Editing an antibody Fv against an HPr domain-containing protein

The target was an HPr domain-containing protein from Gammaproteobacteria, possibly one domain of it: MLERDLQITHPLGLHAQASAKVVQTLTPFACQAFLMAKGREVNAKSIMGVMLLAAGPGTTVRARIDGDDEELAMAALVALFEKGF

The starting binder was an antibody Fv with heavy (HC) and light (LC) chains: VH: DVQLQESGPSLVKPSQTLSLTCSVTGDSIAEGFWSWIRKFPGNRLEYMGYVADFDITFYNPSLKSRISITRDTSKNQYYLDLNSVTTEDTATYYCANLAQDYWGQGTLVTVSA VL: DIVLTQSPATLSVTPGNSVSLSCRASQSISKFLHWYQQKSHESPRLLIKYASKRESGIPSRFRGRGRGTRFRLSINSVETEDFGMYFCQQSYDDPQTFGGGTKLEIK

In silico complex, binder last:
Amino acid sequence: MLERDLQITHPLGLHAQASAKVVQTLTPFACQAFLMAKGREVNAKSIMGVMLLAAGPGTTVRARIDGDDEELAMAALVALFEKGF
Amino acid sequence: DVQLQESGPSLVKPSQTLSLTCSVTGDSIAEGFWSWIRKFPGNRLEYMGYVADFDITFYNPSLKSRISITRDTSKNQYYLDLNSVTTEDTATYYCANLAQDYWGQGTLVTVSA
Amino acid sequence: DIVLTQSPATLSVTPGNSVSLSCRASQSISKFLHWYQQKSHESPRLLIKYASKRESGIPSRFRGRGRGTRFRLSINSVETEDFGMYFCQQSYDDPQTFGGGTKLEIK
């Protein structure tokens, strides 16, 4: 199980297109993946879940990834956040 | 037991719109990323775009003004429209879901006067 | 767009021998490189995801390695069903892109 704090740098925050990219990036992995912010935890493999997080620019989002492929999945998610989606 | 099947014309004239249908059986298109990919003569592959949950789309910027990908979840079909085609759009067109490694058989579309 | 350069364009091999195919990216793509096989008149089939993880049902003679900008696909003891086209594909940045392919053919 891995946890990591990630920063949202996109000026529109975790908007619909960014949410889709998060899901697209994580869906191929077998592990479970969750994003947490503002006291809310959502399934990171659900577009609706990720959009409901409503994370704006500058928000710190905590990712929790657990499974056999967790290290590669976390690396993928970190790369996506770092390049701004 | 999941099948993707492309259908549509095999010949389109320049300046017309290329329209294809992907019929999906064995899985619902309501969720996931449903893509179009084309293979040019000479074996070059191009990712064209997708439609996903809530009709969220992505289009390759090289095609952005010409491409539309839509879906009809009640028919479990999704569609490609490519406007203003030229002979350079001649290719084999695949519908695909890369995350699941689902591919259609491909359909050759020739753009010729 | 991230350019993937595959080499060689064609590999001729006698069944039983081993081969190695190269894919080079125009910028670092970490491990977000995937390998597909496409035989004549067939759809592509995923062989290797994330540089080194074999897809379910793919024989162990297929092995992937690499990270960053340089990746290789090895096929140990090539079998007759292995002849066809091989493509690398990156999922690091949009648009996703494919390499130009390597044709594996019988010598």
């Amino acid at each position: 199980m891995l946890e990591r704090d990630l920063q949202i740098t996109h000026p529109l925050g975790l908007h619909a297109q960014a949410s889709a990219k998060v899901v697209q990036t994580l869906t191929p992995f077998a592990c479970q993946a969750f994003l947490m912010a503002k006291g809310r935890e959502v399934n990171a493999k659900s577009i609706m879940g990720v959009m409901l997080l409503a994370a704006g620019p500058g928000t710190t989002v905590r990712a929790r990834i657990d499974g056999d492929d967790e290290e590669l999945a976390m690396a993928a998610l970190v790369a996506l956040f770092e390049k701004g989606f | 037991d999941v099948q993707l099947q492309e259908s549509g014309p095999s010949l389109v004239k320049p300046s017309q719109t290329l329209s294809l249908t992907c019929s999906v059986t064995g899985d619902s298109i309501a969720e996931g990323f449903w893509s179009w990919i084309r293979k040019f003569p000479g074996n070059r592959l191009e990712y064209m775009g997708y439609v996903a949950d809530f009709d969220i789309t992505f289009y390759n910027p090289s095609l952005k003004s010409r491409i539309s990908i839509t879906r009809d979840t009640s028919k479990n079909q999704y569609y490609l429209d490519l406007n203003s085609v030229t002979t350079e759009d001649t290719a084999t067109y695949y519908c695909a879901n890369l995350a699941q490694d689902y591919w259609g058989q491909g359909t050759l579309v020739t753009v010729s006067a | 767009d991230i350019v993937l350069t595959q080499s060689p364009a064609t590999l001729s091999v006698t069944p039983g021998n081993s081969v190695s195919l190269s894919c080079r990216a125009s910028q670092s793509i970490s491990k977000f490189l995937h390998w597909y096989q496409q035989k004549s008149h067939e759809s592509p089939r995923l062989l290797i995801k994330y540089a080194s993880k074999r897809e379910s049902g793919i024989p162990s003679r297929f092995r992937g390695r690499g990270r960053g900008t340089r990746f290789r696909l090895s096929i140990n003891s090539v079998e007759t069903e292995d002849f066809g086209m091989y493509f690398c594909q990156q999922s690091y940045d949009d648009p996703q892109t494919f390499g130009g392919g390597t044709k594996l053919e019988i010598k």

The site was mostly helical, spanning target residues from Ala16 to Thr27, Ile47 and Met48, and Leu72 to Lys83, with Pro28, Phe29 and Asp69 in loops. Numbering is sequential along each chain, and binder residues carry HC or LC. All structures and binding effects were computed, not measured, and may be mistaken. Each step was compared with the parent sequence, the best design up to then.

Step 1 put phenylalanine in place of LC Tyr92, and the variant was predicted to bind more weakly. This CDR-L3 residue kept its backbone hydrogen bond to target Lys83 and now also leaned against it, so the contacts did not explain the loss. The edit was dropped.

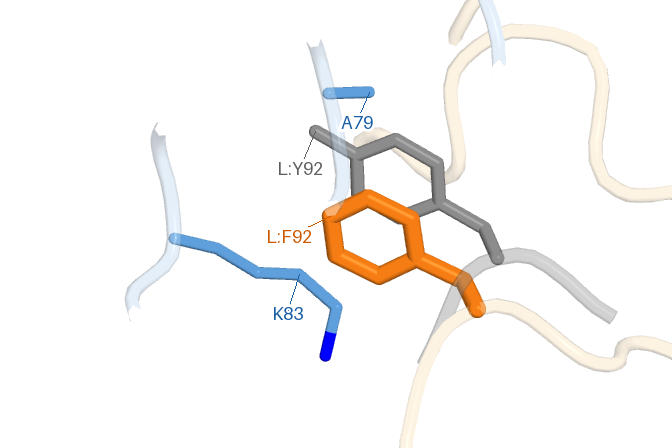
Phenylalanine in place of LC Tyr92 near target Ala79 and Lys83, with the old side chain gray, the new one orange and target residues blue. These views use one predicted model apiece and draw its polar contacts as dashes; a bond that most other predictions lack is treated as absent in the text.

With methionine in place of both HC Asp53 and LC Tyr50, step 2 was predicted to bind about as tightly as before. HC Met53, in CDR-H2, traded target Ile47 for Met48. LC Met50, in CDR-L2, lost Leu72 but still covered Pro28 and Phe29, a greasy surface suited to methionine. Neither edit was kept.

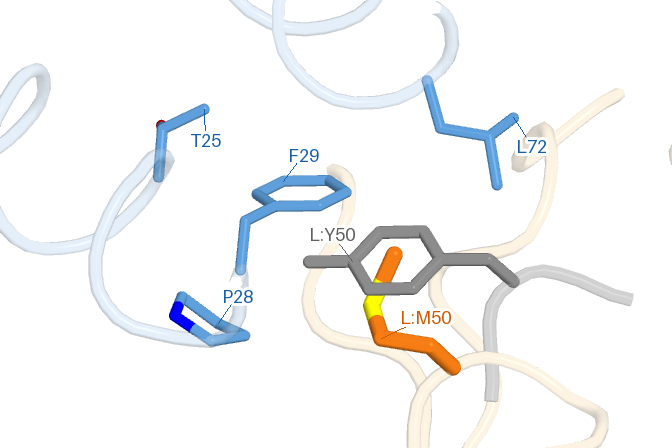
Methionine in place of LC Tyr50, with target Thr25, Pro28, Phe29 and Leu72.

Step 3 combined tyrosine in place of HC Phe33 with glycine in place of LC Asp94. The pair was predicted to bind far more weakly and was discarded, with no reliable pose emerging. HC Phe33, in CDR-H1, had nestled against target Ala20, Val23, Gln24 and Ile47, where a hydroxyl might be hard to bury. LC Asp94, in CDR-L3, had formed a salt bridge with Lys21, which glycine cannot. Either edit could have been responsible.

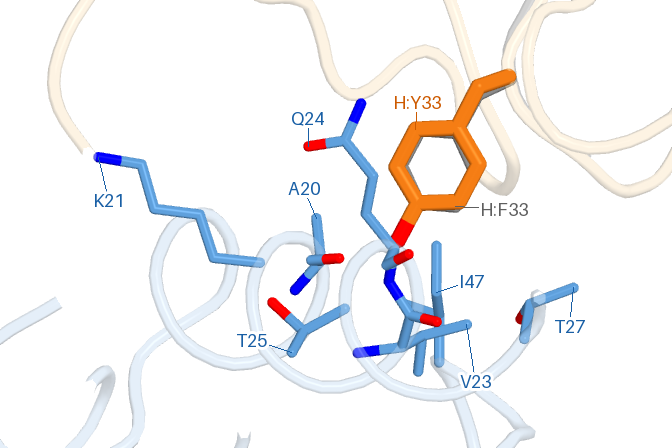
Tyrosine in place of HC Phe33, laid onto the earlier pose, with target Ala20, Val23, Gln24 and Ile47.

Leucine in place of HC Ile56, in step 4, was predicted to bind more tightly and gave a new parent sequence. This CDR-H2 residue kept target Ala16 but released Ala20, and HC Phe54 left Ile47. The gains lay elsewhere: LC Phe32 reached Ala79, while LC Lys49 and LC Tyr50 hydrogen-bonded to the backbones of Pro28 and Thr25, respectively. Moving the side chain's branch point may have let the whole Fv settle differently.

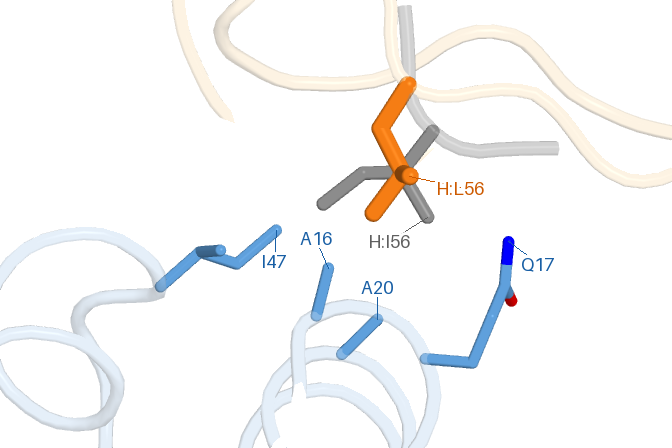
Leucine in place of HC Ile56, with target Ala16, Gln17, Ala20 and Ile47.

Step 5, with leucine in place of HC Phe54 and glycine in place of LC Gln96, was predicted to bind much more weakly. HC Phe54 had rested on target Met48, while LC Gln96, in CDR-L3, had only grazed Gln24. The variant had no trustworthy pose and was set aside. Losing the ring or loosening the loop could each have mattered.

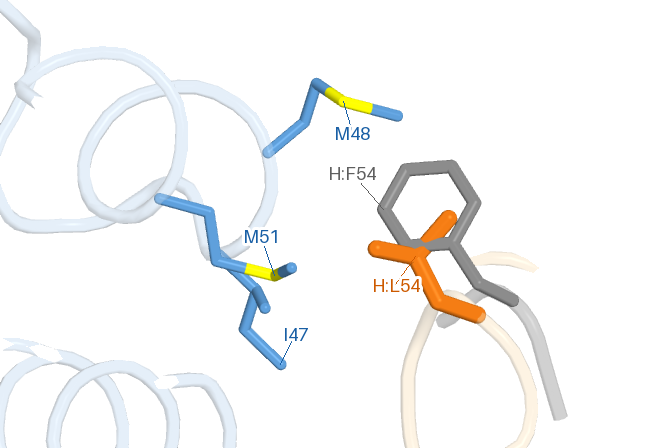
Leucine in place of HC Phe54, with target Ile47, Met48 and Met51.

Step 6 tried arginine in place of HC Tyr50, which was predicted to bind far more weakly and was rejected. The CDR-H2 tyrosine had merely brushed target Gln17, Ala20 and Gln24, yet the variant could not be placed with confidence. The ring may have supported neighbouring loops, or a positive charge may have been unwelcome near target Lys21.

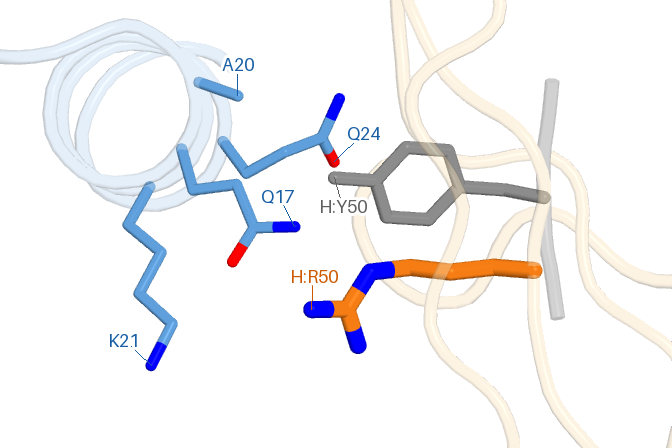
Arginine in place of HC Tyr50, with target Gln17, Ala20, Lys21 and Gln24.

Threonine in place of LC Asp94, in step 7, was predicted to bind more weakly. The salt bridge with target Lys21 dwindled to a faint touch, suggesting that the negative charge mattered. Aspartate stayed.

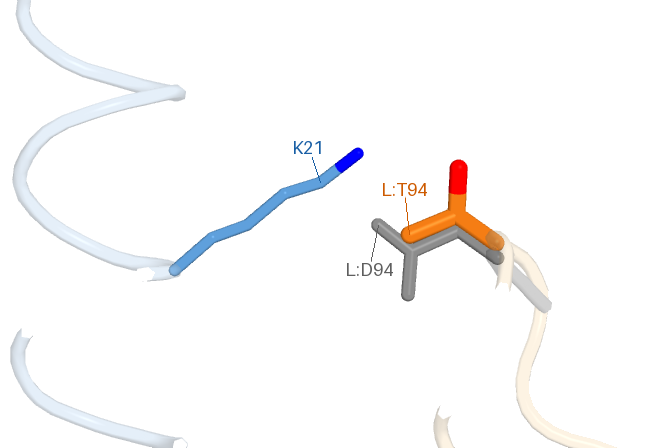
Threonine in place of LC Asp94, with target Lys21.

In step 8, lysine in place of HC Thr57 and leucine in place of LC Tyr50 were together predicted to bind more weakly. HC Lys57, in CDR-H2, preserved a backbone hydrogen bond to target Gln17. LC Leu50 held Pro28 and Phe29 but gave up Leu72, Ala76 and the bond to Thr25, while neighbouring contacts shifted. That shorter reach was a plausible but unproven cause, and both edits were dropped.

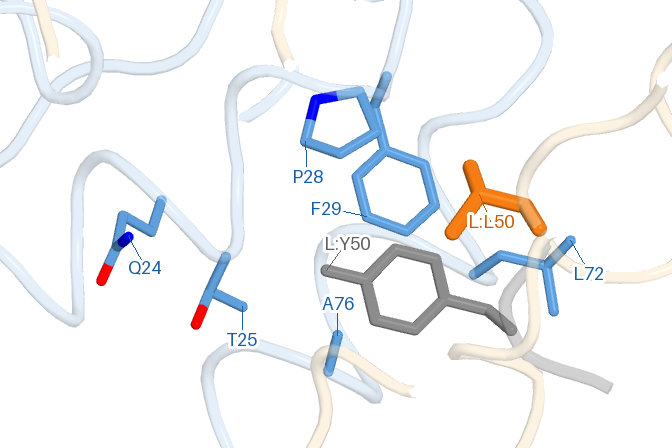
Leucine in place of LC Tyr50, with target Thr25, Pro28, Phe29, Leu72 and Ala76.

Step 9 introduced proline in place of HC Ala99 and leucine in place of LC Lys31. It was predicted to bind far more tightly, and both edits entered the parent sequence. HC Pro99 stayed on target Thr27 and Pro28, perhaps stiffening CDR-H3. LC Leu31, in CDR-L1, extended the lysine's contact with Leu72 to Ala75 and Ala76, a nonpolar patch suited to an uncharged side chain. LC Tyr50 also settled against Thr25, and LC Ser91 gained a backbone hydrogen bond to Lys21. Neither edit was tested alone.

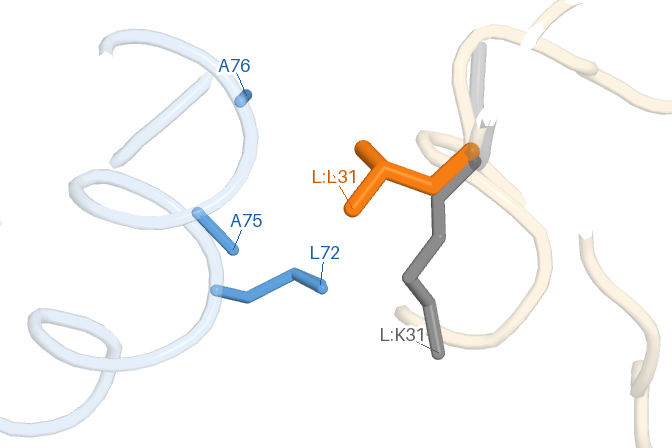
Leucine in place of LC Lys31, with target Leu72, Ala75 and Ala76.

Tyrosine in place of LC Phe32, in step 10, was predicted to bind about equally well. The CDR-L1 ring stayed on target Thr25 and Ala76, losing Ala79 but gaining a hydrogen bond to the Ala76 backbone. These changes may have cancelled, and phenylalanine remained.

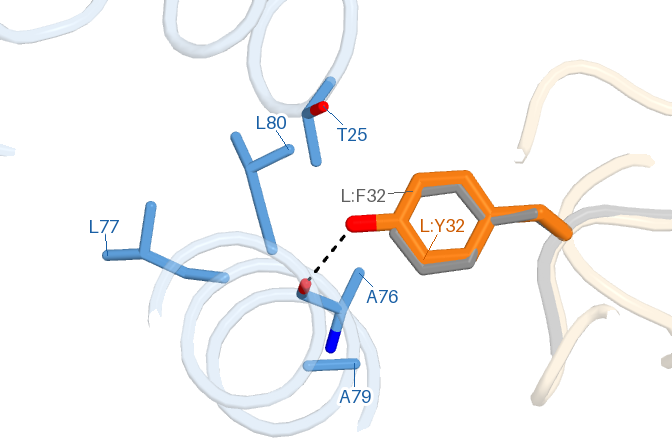
Tyrosine in place of LC Phe32, with target Thr25, Ala76 and Ala79.

Step 11 paired glycine in place of HC Asp101 with phenylalanine in place of LC Tyr92. The pair was predicted to bind more tightly and was carried forward. HC position 101, in CDR-H3, had no lasting target contact either way. LC Phe92 gave up the backbone bond to target Lys83 but lay against Lys83 and Ala79, which LC Phe32 vacated, and LC Asp93 also pressed against Lys83. Since LC Phe92 alone had fared worse in step 1, the gain might have come from the glycine acting indirectly or from the changed background.

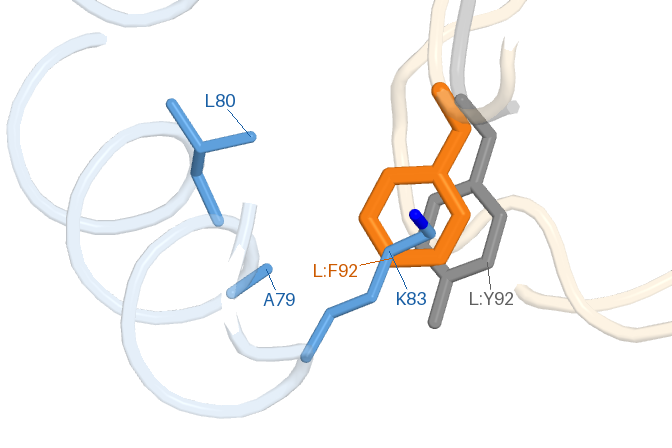
Phenylalanine in place of LC Tyr92, with target Ala79, Leu80 and Lys83.

For step 12, serine in place of HC Asp53 and tyrosine in place of LC Phe32 left predicted binding essentially unchanged. HC Ser53 still touched target Ile47, now joined by HC Phe54, and LC Tyr32 again bonded to the Ala76 backbone. The charge at HC position 53 seemed dispensable, but neither edit was adopted.

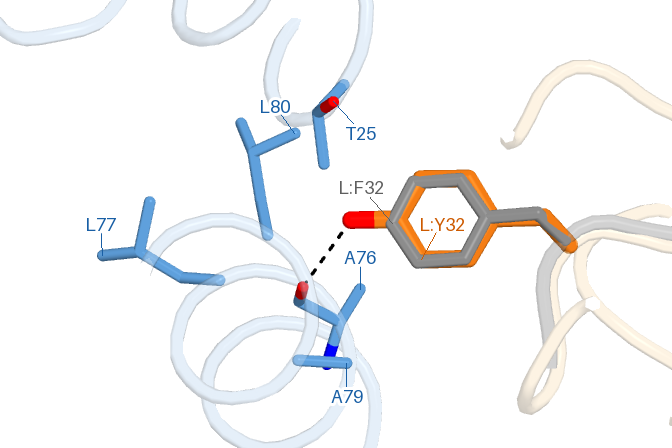
Tyrosine in place of LC Phe32, with target Thr25, Ala76, Ala79 and Leu80.

Step 13 put arginine in place of both HC Phe33 and LC Phe32, and was predicted to bind far more weakly. No dependable pose was found, and the edits were discarded. The HC ring had covered target Ala20, Val23, Gln24 and Ile47, and the LC ring Thr25 and Ala76. Burying charge on these largely nonpolar surfaces was probably costly, though the blame could not be divided.

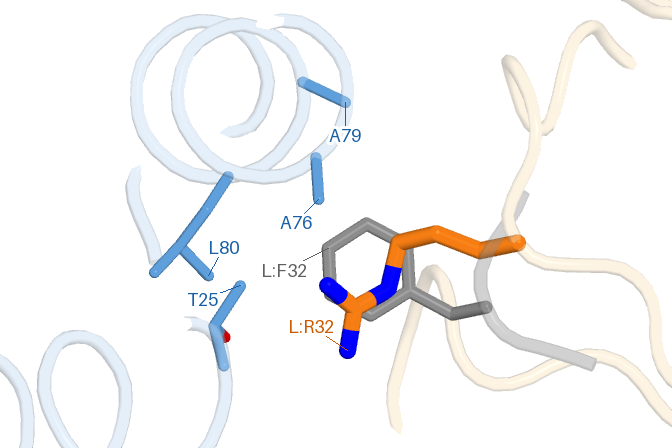
Arginine in place of LC Phe32, with target Thr25, Ala76, Ala79 and Leu80.

Tyrosine in place of LC Phe32 and arginine in place of LC Ser91, in step 14, were predicted to bind much as the parent sequence did, so it stood. LC Tyr32 repeated its bond to target Ala76, and LC Asp93 eased away from Lys83. LC Arg91, in CDR-L3, kept the hydrogen bond to Lys21, presumably because it used the binder's backbone.

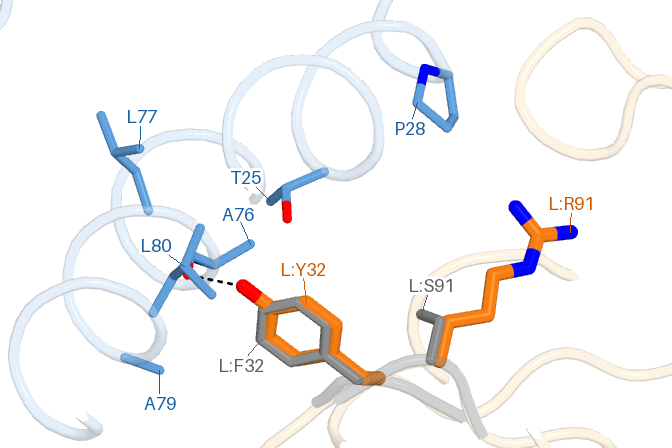
Tyrosine in place of LC Phe32 and arginine in place of LC Ser91, with target Thr25, Pro28, Ala76 and Ala79.

Step 15 used tyrosine in place of HC Gln100 and tryptophan in place of LC Lys49, with little change in predicted binding. HC Tyr100, in CDR-H3, covered target Thr27 and Pro28, where glutamine had only skimmed Thr27. Framework residue LC Trp49 lay on Pro28 and Phe29 but lost the hydrogen bond to Pro28. Although LC Phe32 and LC Phe92 reached Leu80, HC Pro99 lost Thr27 and LC Tyr50 lost Pro28. The new rings seemed largely to displace existing contacts and were not kept.

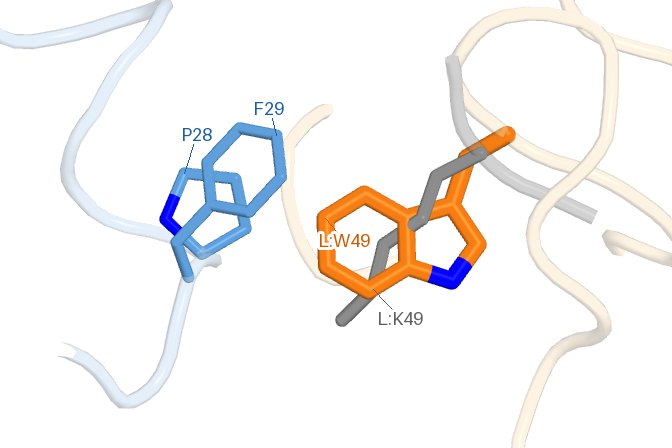
Tryptophan in place of LC Lys49, with target Pro28 and Phe29.

Glutamine in place of LC Tyr50, in step 16, was predicted to bind more weakly and was dropped. The tyrosine had hydrogen-bonded to target Thr25 and spanned Thr25, Pro28, Phe29, Leu72 and Ala76, whereas glutamine touched only Phe29. Given the tolerance of methionine in step 2, this patch appeared to favor broad nonpolar coverage.

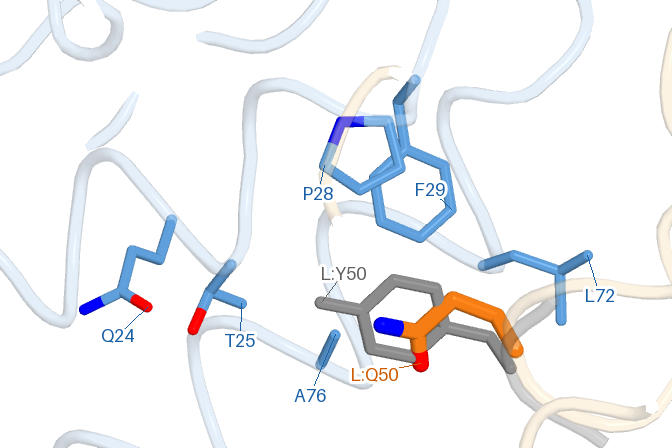
Glutamine in place of LC Tyr50, with target Thr25, Pro28, Phe29, Leu72 and Ala76.

The best design came from step 11, carrying HC Leu56, HC Pro99, HC Gly101, LC Leu31 and LC Phe92. It had a confidently modelled interface and was predicted to bind far more tightly than the start: VH: DVQLQESGPSLVKPSQTLSLTCSVTGDSIAEGFWSWIRKFPGNRLEYMGYVADFDLTFYNPSLKSRISITRDTSKNQYYLDLNSVTTEDTATYYCANLPQGYWGQGTLVTVSA VL: DIVLTQSPATLSVTPGNSVSLSCRASQSISLFLHWYQQKSHESPRLLIKYASKRESGIPSRFRGRGRGTRFRLSINSVETEDFGMYFCQQSFDDPQTFGGGTKLEIK

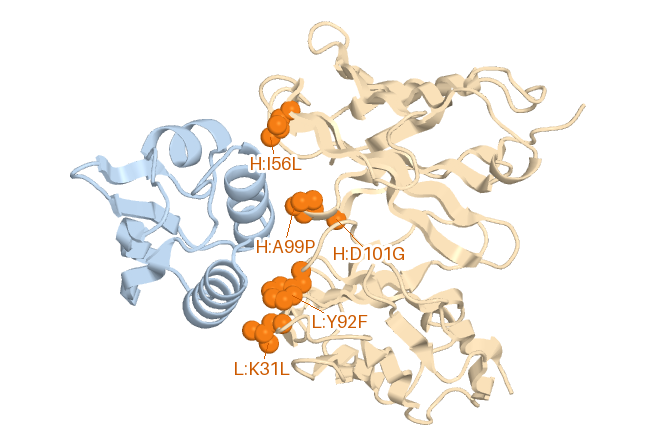
The final complex, with the target pale blue, the binder pale orange and side chains differing from the start as orange spheres.

Overall, the predictions favored nonpolar cover for this target's helices, with acidic partners for its lysines. HC Phe33 occupied the surface around Val23 and Ile47, HC Phe54 met Met48, LC Tyr50 spanned Pro28, Phe29 and Leu72, and either phenylalanine or tyrosine at LC position 32 suited Ala76. LC Asp94 and LC Asp93 paired with Lys21 and Lys83. Leucine was favored at HC position 56, as were the pairs HC Pro99 with LC Leu31 and HC Gly101 with LC Phe92. The predictions argued against arginine at HC position 50, arginines replacing HC Phe33 and LC Phe32 together, glutamine at LC position 50, and removing the charge of LC Asp94.